Researcher: The target is a bacterial ABM domain-containing protein: MVCILATLKVKKGKEELFEKIFVELSKNVREIEKGNIFYQISKDREIENTYIVMEQYIDQESVDAHGKSDHFRAAGAKLAECLDGAPVIKRLDSIS

The starting binder is a nanobody, numbered sequentially rather than by an antibody scheme: EVKLVESGGGLVQPGGSLRLSCAASGRDLDDYLMGWYRQTPGKQRDLVAGILDSGVAVYGDSVKGRFTISRDNTKNTVYLQMNSLKPEDTAVYYCAAILVDNYFQILERYWGQGTQVTVSS

Predicted complex (target, then binder):
């Protein structure tokens, strides 16, 4: 299985819009993508304007399908306008 | 190398309609979100509408239900049908082509030169 940990910095004043768009994206990921096991966005308790996305997929093919999906690409353009710089992405192989 | 050419702006009365066109040339834009941003003086450009090569579209909240974006991939052209226009829709409208990767990074963004839309009596 493949796991992803994404750290997203959001522009000051864009938090509410970012959260609205990402919650809808998360719902679509969980409902549409058969290869997605887990998809959770959370706000960092300590670092302002910072969110962590925790993701798990059955295989790399499912990760690739996620990135090419219409719901992801459409949401991505709106979310990119909210971001303050490039996301930090860790790609992980599940031990179990 | 990507070139975007807008047309269709102008002056229209409240409640009226306009149709904007944006012709793209240069390279294949299959993976790009193509669409429209608008800007009023002193403010940032805001996303109005965007459309993927699949036909899936996104809209800003203030235009949802009034504007319709469409894309003709054979002509590399996007269209914005603007109905029920209001004075607050007055802005310069910019065609854009945006490539966003799987991690929400904007890898490429191209702008047209802009076309003025004015909604006034």
């Amino acid at each position: 299985m493949v796991c992803i940990l994404a750290t997203l910095k959001v522009k000051k004043g864009k938090e509410e819009l970012f959260e609205k768009i990402f919650v809808e994206l998360s719902k679509n990921v969980r409902e549409i993508e058969k290869g997605n096991i887990f998809y959770q966005i959370s706000k960092d308790r300590e670092i302002e304007n910072t969110y962590i996305v925790m993701e798990q997929y059955i295989d790399q093919e499912s990760v690739d399908a996620h990135g090419k999906s219409d719901h992801f690409r459409a949401a991505g353009a709106k979310l990119a306008e909210c971001l303050d710089g490039a996301p930090v992405i860790k790609r992980l192989d599940s031990i179990s | 190398e990507v070139k975007l050419v807008e047309s269709g702006g102008g002056l229209v009365q409240p409640g009226g309609s306009l149709r904007l066109s944006c012709a793209a040339s240069g390279r294949d834009l299959d993976d790009y979100l193509m669409g429209w941003y608008r800007q009023t003086p002193g403010k940032q450009r805001d996303l109005v509408a965007g459309i993927l090569d699949s036909g899936v579209a996104v809209y800003g909240d203030s235009v949802k239900g009034r504007f319709t974006i469409s894309r003709d991939n054979t002509k590399n052209t996007v269209y914005l049908q603007m109905n029920s226009l209001k004075p607050e829709d007055t802005a310069v409208y910019y065609c854009a082509a945006i490539l966003v990767d799987n991690y929400f990074q904007i890898l490429e963004r191209y702008w047209g030169q802009g076309t003025q839309v004015t909604v006034s009596s």

Where does it sit?

Modeller: Mainly along the target's helical stretch from Asp70 to Glu81 and the following loop. Binder CDR2 lies over target Asp70, Arg73 and Ala74, the framework meets target Lys78 and Glu81, and CDR3 puts its Phe104 into a hydrophobic pocket. These structures and binding effects are predictions, so experiments might show something different.

Researcher: What do the binder substitutions D31E, S54T and I106L do?

Modeller: Binder Asp31 hydrogen-bonds through backbone to target Arg73, Ser54 bonds to target Asp70, and Ile106 rests on target Ala80. The variant is predicted to be tolerated, but is not adopted. Both bonds survive, which may explain the tolerance, while Leu106 has no lasting contact.

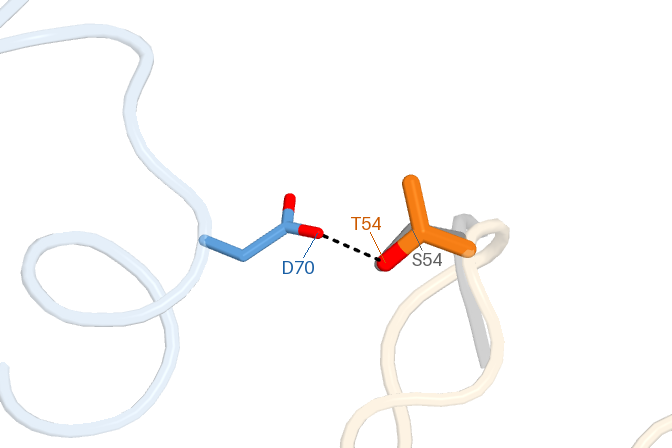
S54T beside target Asp70, with the old side chain gray, the new one orange and target residues blue. Dashes in these pictures mark polar contacts in a single prediction; the discussion ignores those that don't recur across predictions.

Researcher: And D101I, Y103N and I106F?

Modeller: Binder Asp101 grazes target Phe72, Tyr103 lies against target Ile89 and hydrogen-bonds to target Arg91, and Ile106 meets target Ala80. The modelled interaction is essentially unchanged. The replacements make glancing contact at most, suggesting the old contacts are dispensable.

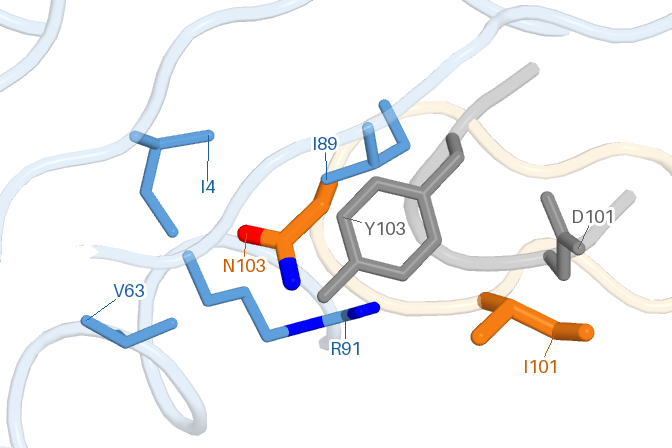
Y103N and D101I with target Ile4, Val63, Ile89 and Arg91.

Researcher: What about L52N with Y103I?

Modeller: Binder Leu52 covers target Asp70, Arg73 and Ala74, and Tyr103 meets target Ile89 and Arg91. The pair is strongly disfavored by the calculation, and the nanobody cannot be placed reliably. Since Tyr103 has been replaced without harm, the small polar residue at 52 is the likelier cause.

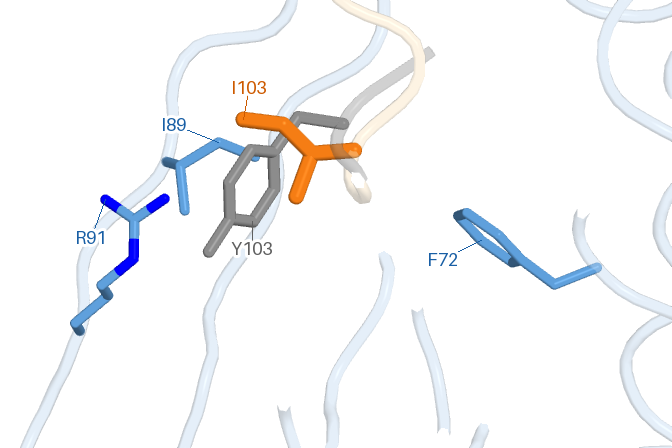
Y103I with target Phe72, Ile89 and Arg91.

Researcher: How do S54A, N102F and I106Q fare?

Modeller: Binder Ser54 bonds to target Asp70, while Asn102 and Ile106 touch target Gly67 and Ala80. The modelled interaction gets weaker, with no dependable arrangement to inspect. Alanine lacks serine's hydroxyl, but any of the three could be responsible.

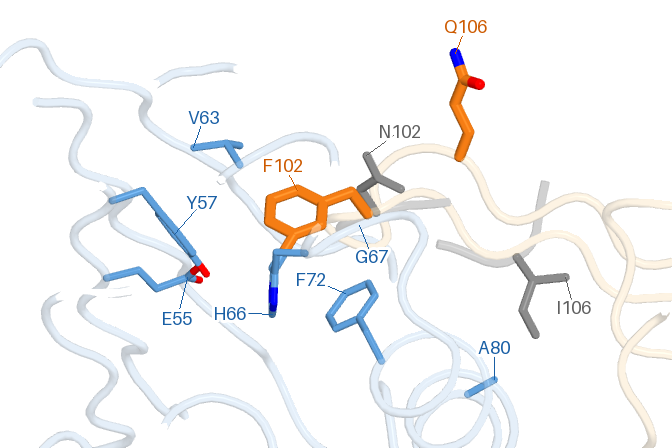
N102F and I106Q amid target residues including Gly67, Phe72 and Ala80.

Researcher: D30G with I106E?

Modeller: Binder Asp30 only brushes target Arg73, and Ile106 sits on target Ala80. The calculation rates this about level with the parent. Gly30 still brushes that arginine and Glu106 finds no steady partner, so both positions look peripheral.

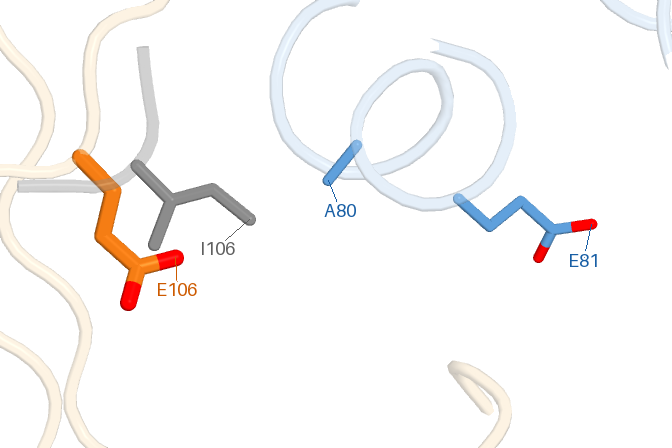
I106E near target Ala80 and Glu81.

Researcher: What does N102L do alone?

Modeller: Binder Asn102 lies against target Gly67. The substitution is predicted to be tolerated, and the starting design remains the parent. Leucine leans on target Phe72 instead, apparently an even trade.

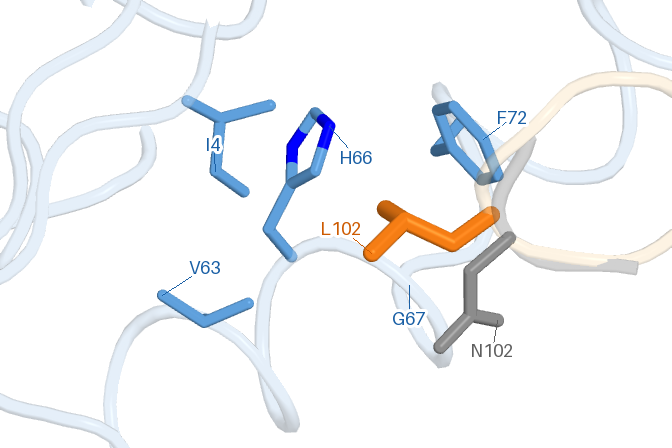
N102L with target His66, Gly67 and Phe72 among its neighbors.

Researcher: And L52F alone?

Modeller: Binder Leu52 spans target Asp70, Arg73 and Ala74. The modelled interface improves, and this becomes the parent. Phe52 concentrates on target Arg73, and binder Asn102 now reaches target Phe72. A flat aromatic ring plausibly suits arginine's flat, charged end better than leucine does.

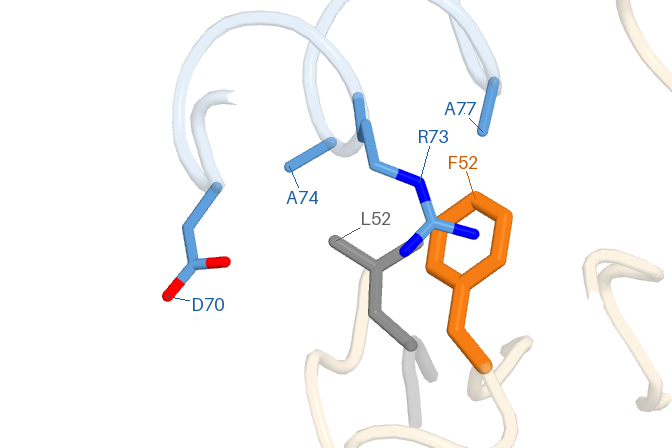
L52F with target Asp70, Arg73, Ala74 and Ala77.

Researcher: What if F52L is combined with N102S?

Modeller: Binder Phe52 and Asn102 contact target Arg73 and Phe72, respectively. This variant is disfavored. Leu52 touches target Asp70 and Arg73, while Ser102 only skims target Gly67 and Phe72. That fits a preference for a ring at 52, though serine may contribute.

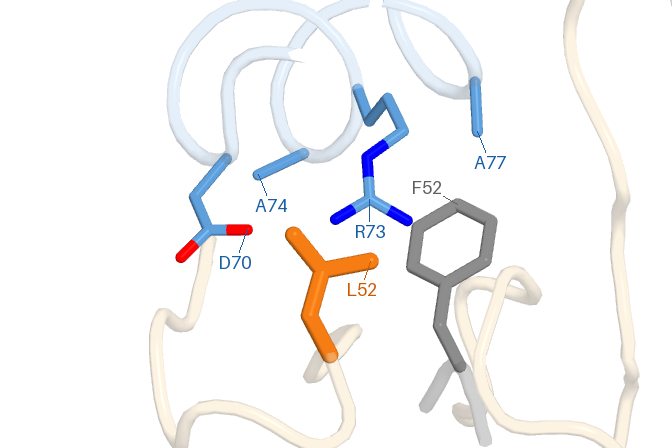
F52L with target Asp70, Arg73, Ala74 and Ala77.

Researcher: How about N102F, F104M and R109K?

Modeller: Binder Asn102 touches target Phe72, Phe104 fills the pocket of target Phe22, Phe72, Gly76, Leu79 and Leu83, and Arg109 forms a salt bridge with target Glu81. The combination is predicted to be very damaging. Phe102 meets target Gly67 and Met104 keeps the pocket contacts, but Lys109 loses the bridge, and binder Asp46 ends up near the like-charged target Glu81. Poorer charge pairing and a missing pocket ring could both matter.

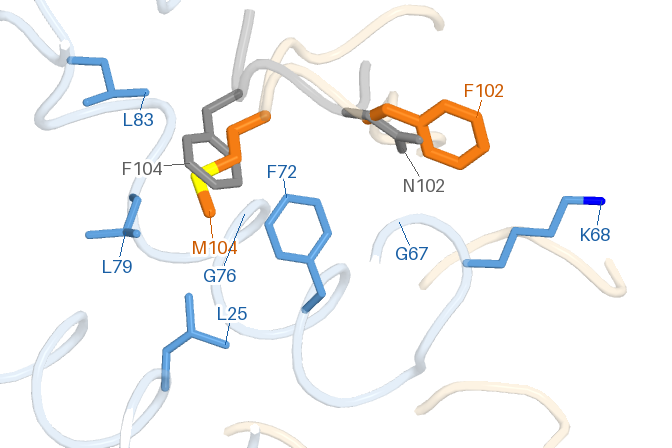
F104M and N102F among target residues including Gly67, Phe72, Leu79 and Leu83.

Researcher: V56H with V100M?

Modeller: These binder valines rest on target Asp70 and Ala80, respectively. The modelled interface deteriorates. His56 keeps its partner and Met100 moves onto target Gly76 and Ala77, but binder Asp31 loses a salt bridge to target Arg73, and Asn102 leaves target Phe72. The larger side chains may displace their neighbors.

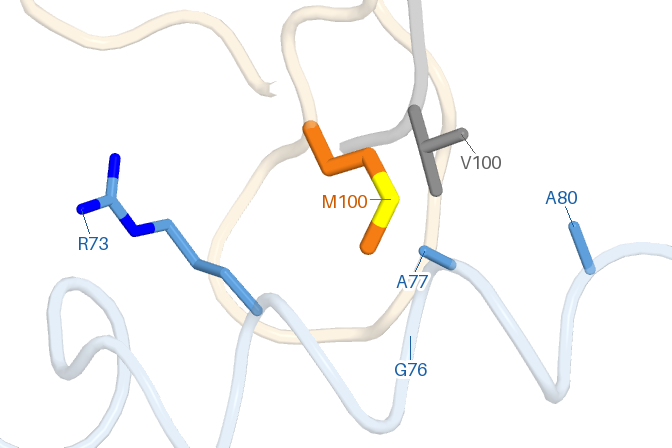
V100M with target Arg73, Gly76, Ala77 and Ala80.

Researcher: What comes of F52Y, V58T and F104W?

Modeller: Binder Phe52 lies on target Arg73, Val58 on target Ala74, and Phe104 in the pocket. Together the substitutions are predicted to be advantageous, and all carry forward. Tyr52 stays on the arginine, Thr58 adds a hydrogen bond to the backbone of target Ala74, and Trp104 extends to target Leu8, Ala80 and Pro87. A fuller pocket and the new bond probably help, though their shares cannot be separated.

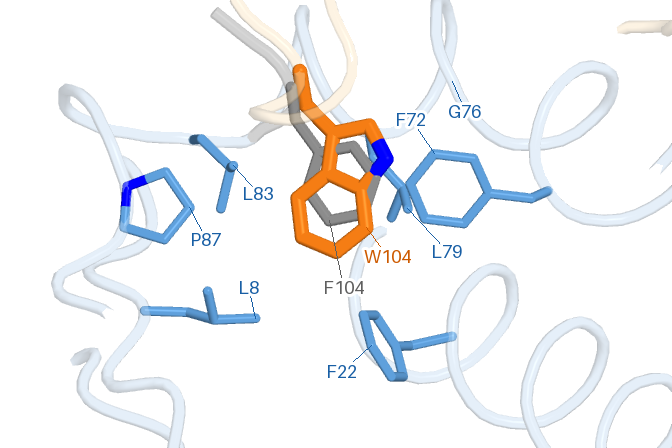
F104W among target Leu8, Phe22, Phe72, Gly76, Leu79, Leu83 and Pro87.

Researcher: And Y52R with V100I?

Modeller: Binder Tyr52 contacts target Arg73, and Val100 now touches target Ala77. The modelled interaction gets much weaker, leaving no trustworthy geometry. Replacing the ring with a positive charge beside the target's arginine is a plausible cause.

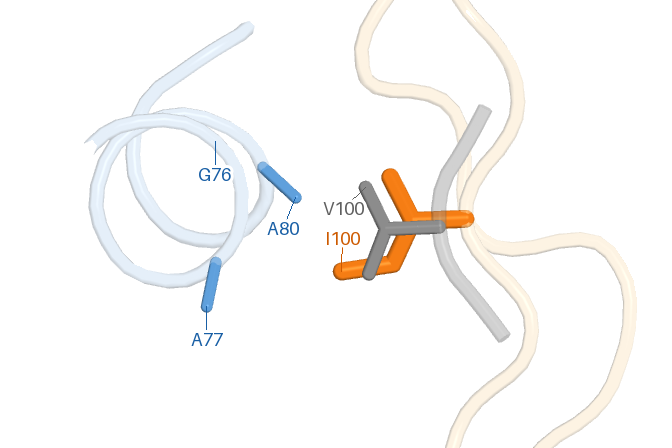
V100I with target Gly76, Ala77 and Ala80.

Researcher: What about I98V and Y103L?

Modeller: Binder Ile98 has no persistent target contact, while Tyr103 touches target Ile89 and bonds to target Arg91. The pair is favored by the calculation and gives the new parent. Val98 also lacks a steady partner, and Leu103 settles on target Ala86. Binder Gln105 gains contact with target Gly85, Leu33 with target Ala77, and Trp104 trades target Leu8 for Leu25. CDR3 may sit more comfortably, through either substitution.

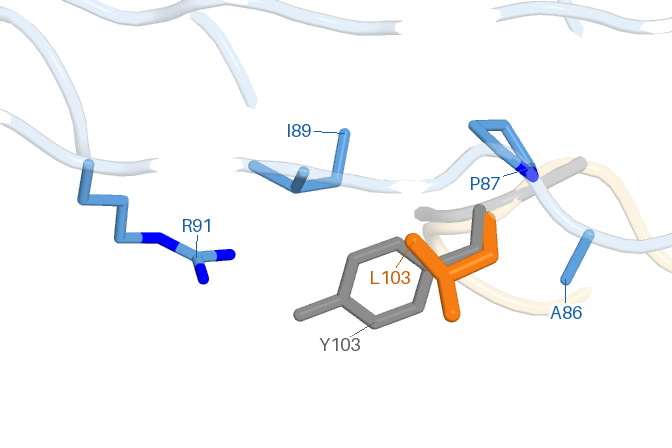
Y103L with target Ala86, Pro87, Ile89 and Arg91.

Researcher: S54E with R109Y?

Modeller: Binder Ser54 now just grazes target Arg73, and Arg109 pairs with target Glu81. The modelled interface deteriorates sharply, and no reliable placement emerges. Tyrosine cannot form that salt bridge, and glutamate might be repelled by target Asp70.

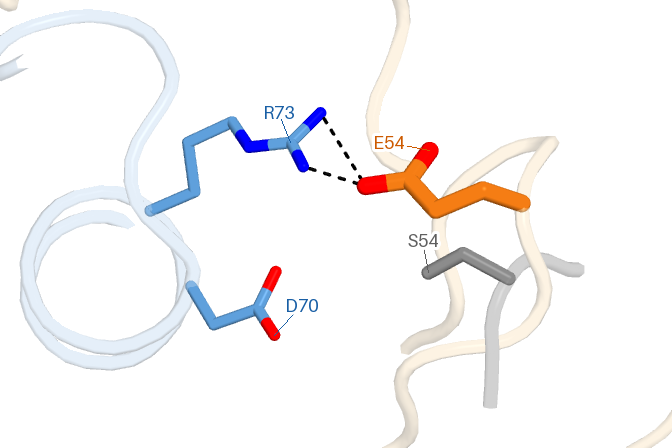
S54E near target Asp70 and Arg73.

Researcher: What happens with Y52L and W104F?

Modeller: Binder Tyr52 covers target Arg73, and Trp104 occupies the pocket. Restoring the starting residues is strongly disfavored. Leu52 touches target Asp70 and Arg73, and Phe104 stays in the pocket, but binder Thr58 swaps its bond to target Ala74 for one to target Lys78. Other hydrogen bonds return, so the contacts explain little; the larger rings may simply fit more snugly.

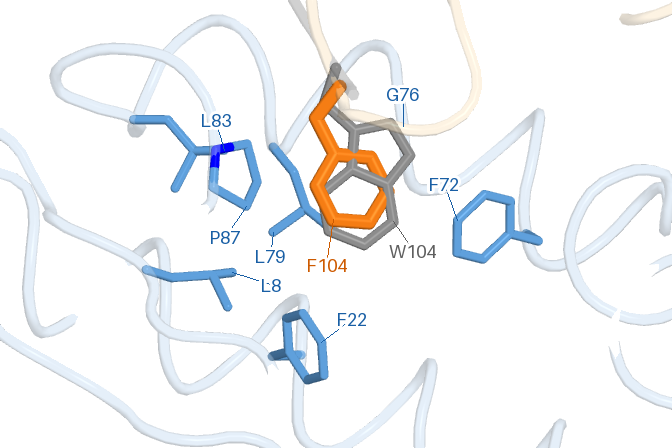
W104F among target residues including Phe22, Phe72, Leu79 and Leu83.

Researcher: And Y52Q, V100E and Q105I?

Modeller: Binder Tyr52 lies on target Arg73, Val100 skims target Gly76 and Ala80, and Gln105 hydrogen-bonds to the backbone of target Gly85 and Ala86. This is predicted to be severely damaging, and the new contacts are uncertain. Losing the ring, losing glutamine's amide and putting a charge near a nonpolar surface could each contribute.

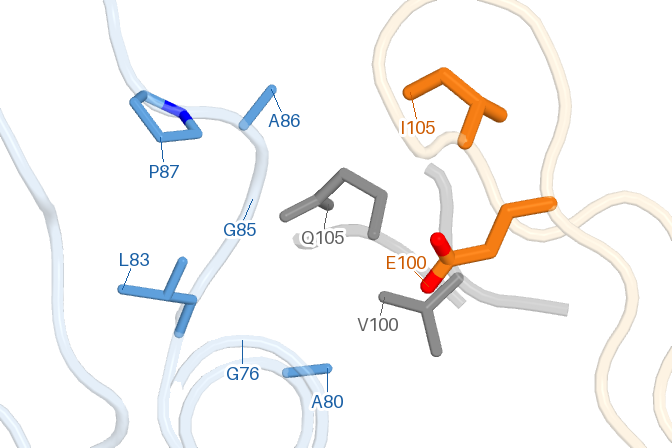
Q105I and V100E, overlaid on the parent's pose, with target residues including Gly76, Ala80, Gly85 and Ala86.

Researcher: What does V56K do alone?

Modeller: Binder Val56 sits against target Asp70 and Ala74. The modelled interaction gets far weaker. Lysine touches the same residues, with no salt bridge to the aspartate. Those contacts leave the drop unexplained, though the spot may prefer a compact side chain.

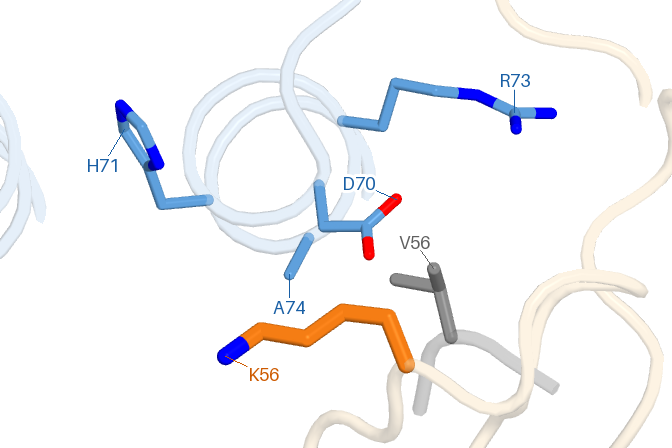
V56K with target Asp70, His71, Arg73 and Ala74.

Researcher: How about V56M with Y59M?

Modeller: Binder Val56 touches target Asp70 and Ala74, and Tyr59 bonds through backbone to target Lys78. The calculation disfavors the pair. Met59 retains the bond, while Met56 shifts from target Ala74 to Arg73, again suggesting that long side chains suit 56 poorly.

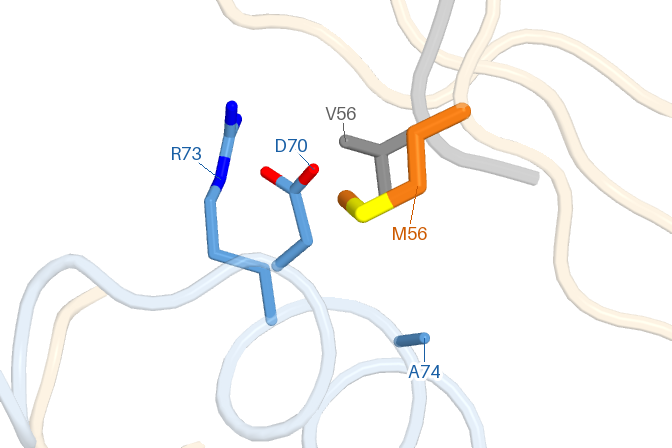
V56M with target Asp70, Arg73 and Ala74.

Researcher: And L33R with L103F?

Modeller: These binder leucines rest on target Ala77 and Ala86, respectively. The variant is predicted to be highly damaging. Arg33 finds no stable partner, Phe103 reaches target Ile4 and Ile89, and the nanobody shifts, separating its Tyr37 and Leu47 from target Glu81 and Lys78. Either bulkier residue might force that movement.

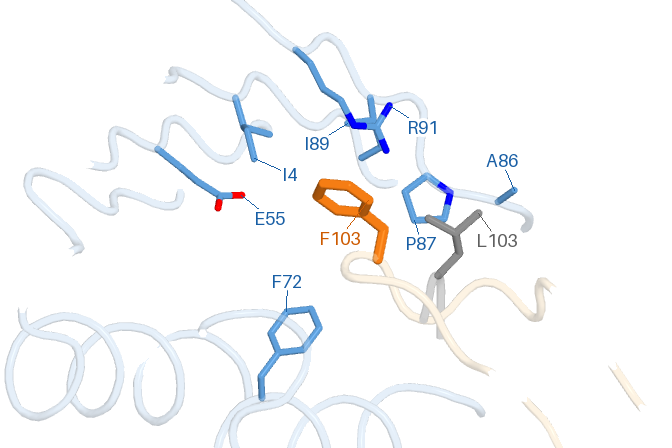
L103F with target residues including Ile4, Ala86 and Ile89.

Researcher: Which design comes out best overall?

Modeller: The one carrying L52Y, V58T, I98V, Y103L and F104W, predicted to be far better than the start and to form a confidently modelled interface: EVKLVESGGGLVQPGGSLRLSCAASGRDLDDYLMGWYRQTPGKQRDLVAGIYDSGVATYGDSVKGRFTISRDNTKNTVYLQMNSLKPEDTAVYYCAAVLVDNLWQILERYWGQGTQVTVSS

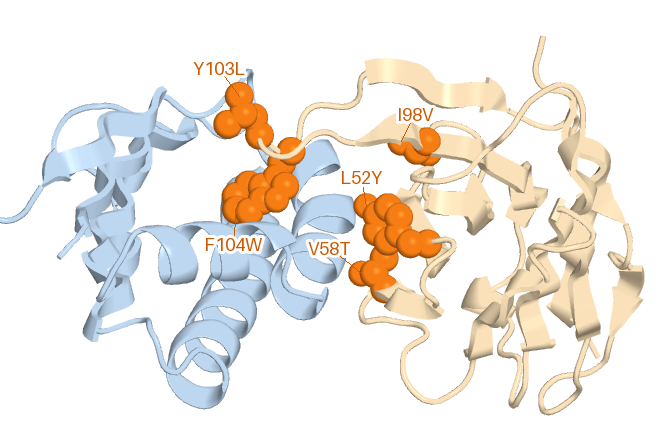
The final complex, with the target pale blue, the binder pale orange and side chains changed from the start as orange spheres.

Researcher: So what does this target want from a binder?

Modeller: The predictions favor an aromatic ring at binder position 52 against target Arg73, the only gain isolated by a single substitution. They also favor tryptophan at 104 in the hydrophobic pocket, threonine at 58 bonding to the backbone of target Ala74, and leucine at 103 on target Ala86, although each arrives alongside other substitutions.

They support keeping the binder's compact Val56 and, less directly, its Leu33 on target Ala77, its Gln105 on the target loop's backbone, and its Arg109 and Tyr37 on target Glu81. Binder positions 30, 101 and 106 look more forgiving. The choices to avoid, by these predictions, are nonaromatic residues at 52, long side chains at 56, smaller residues at 104 and losing the salt bridge at 109.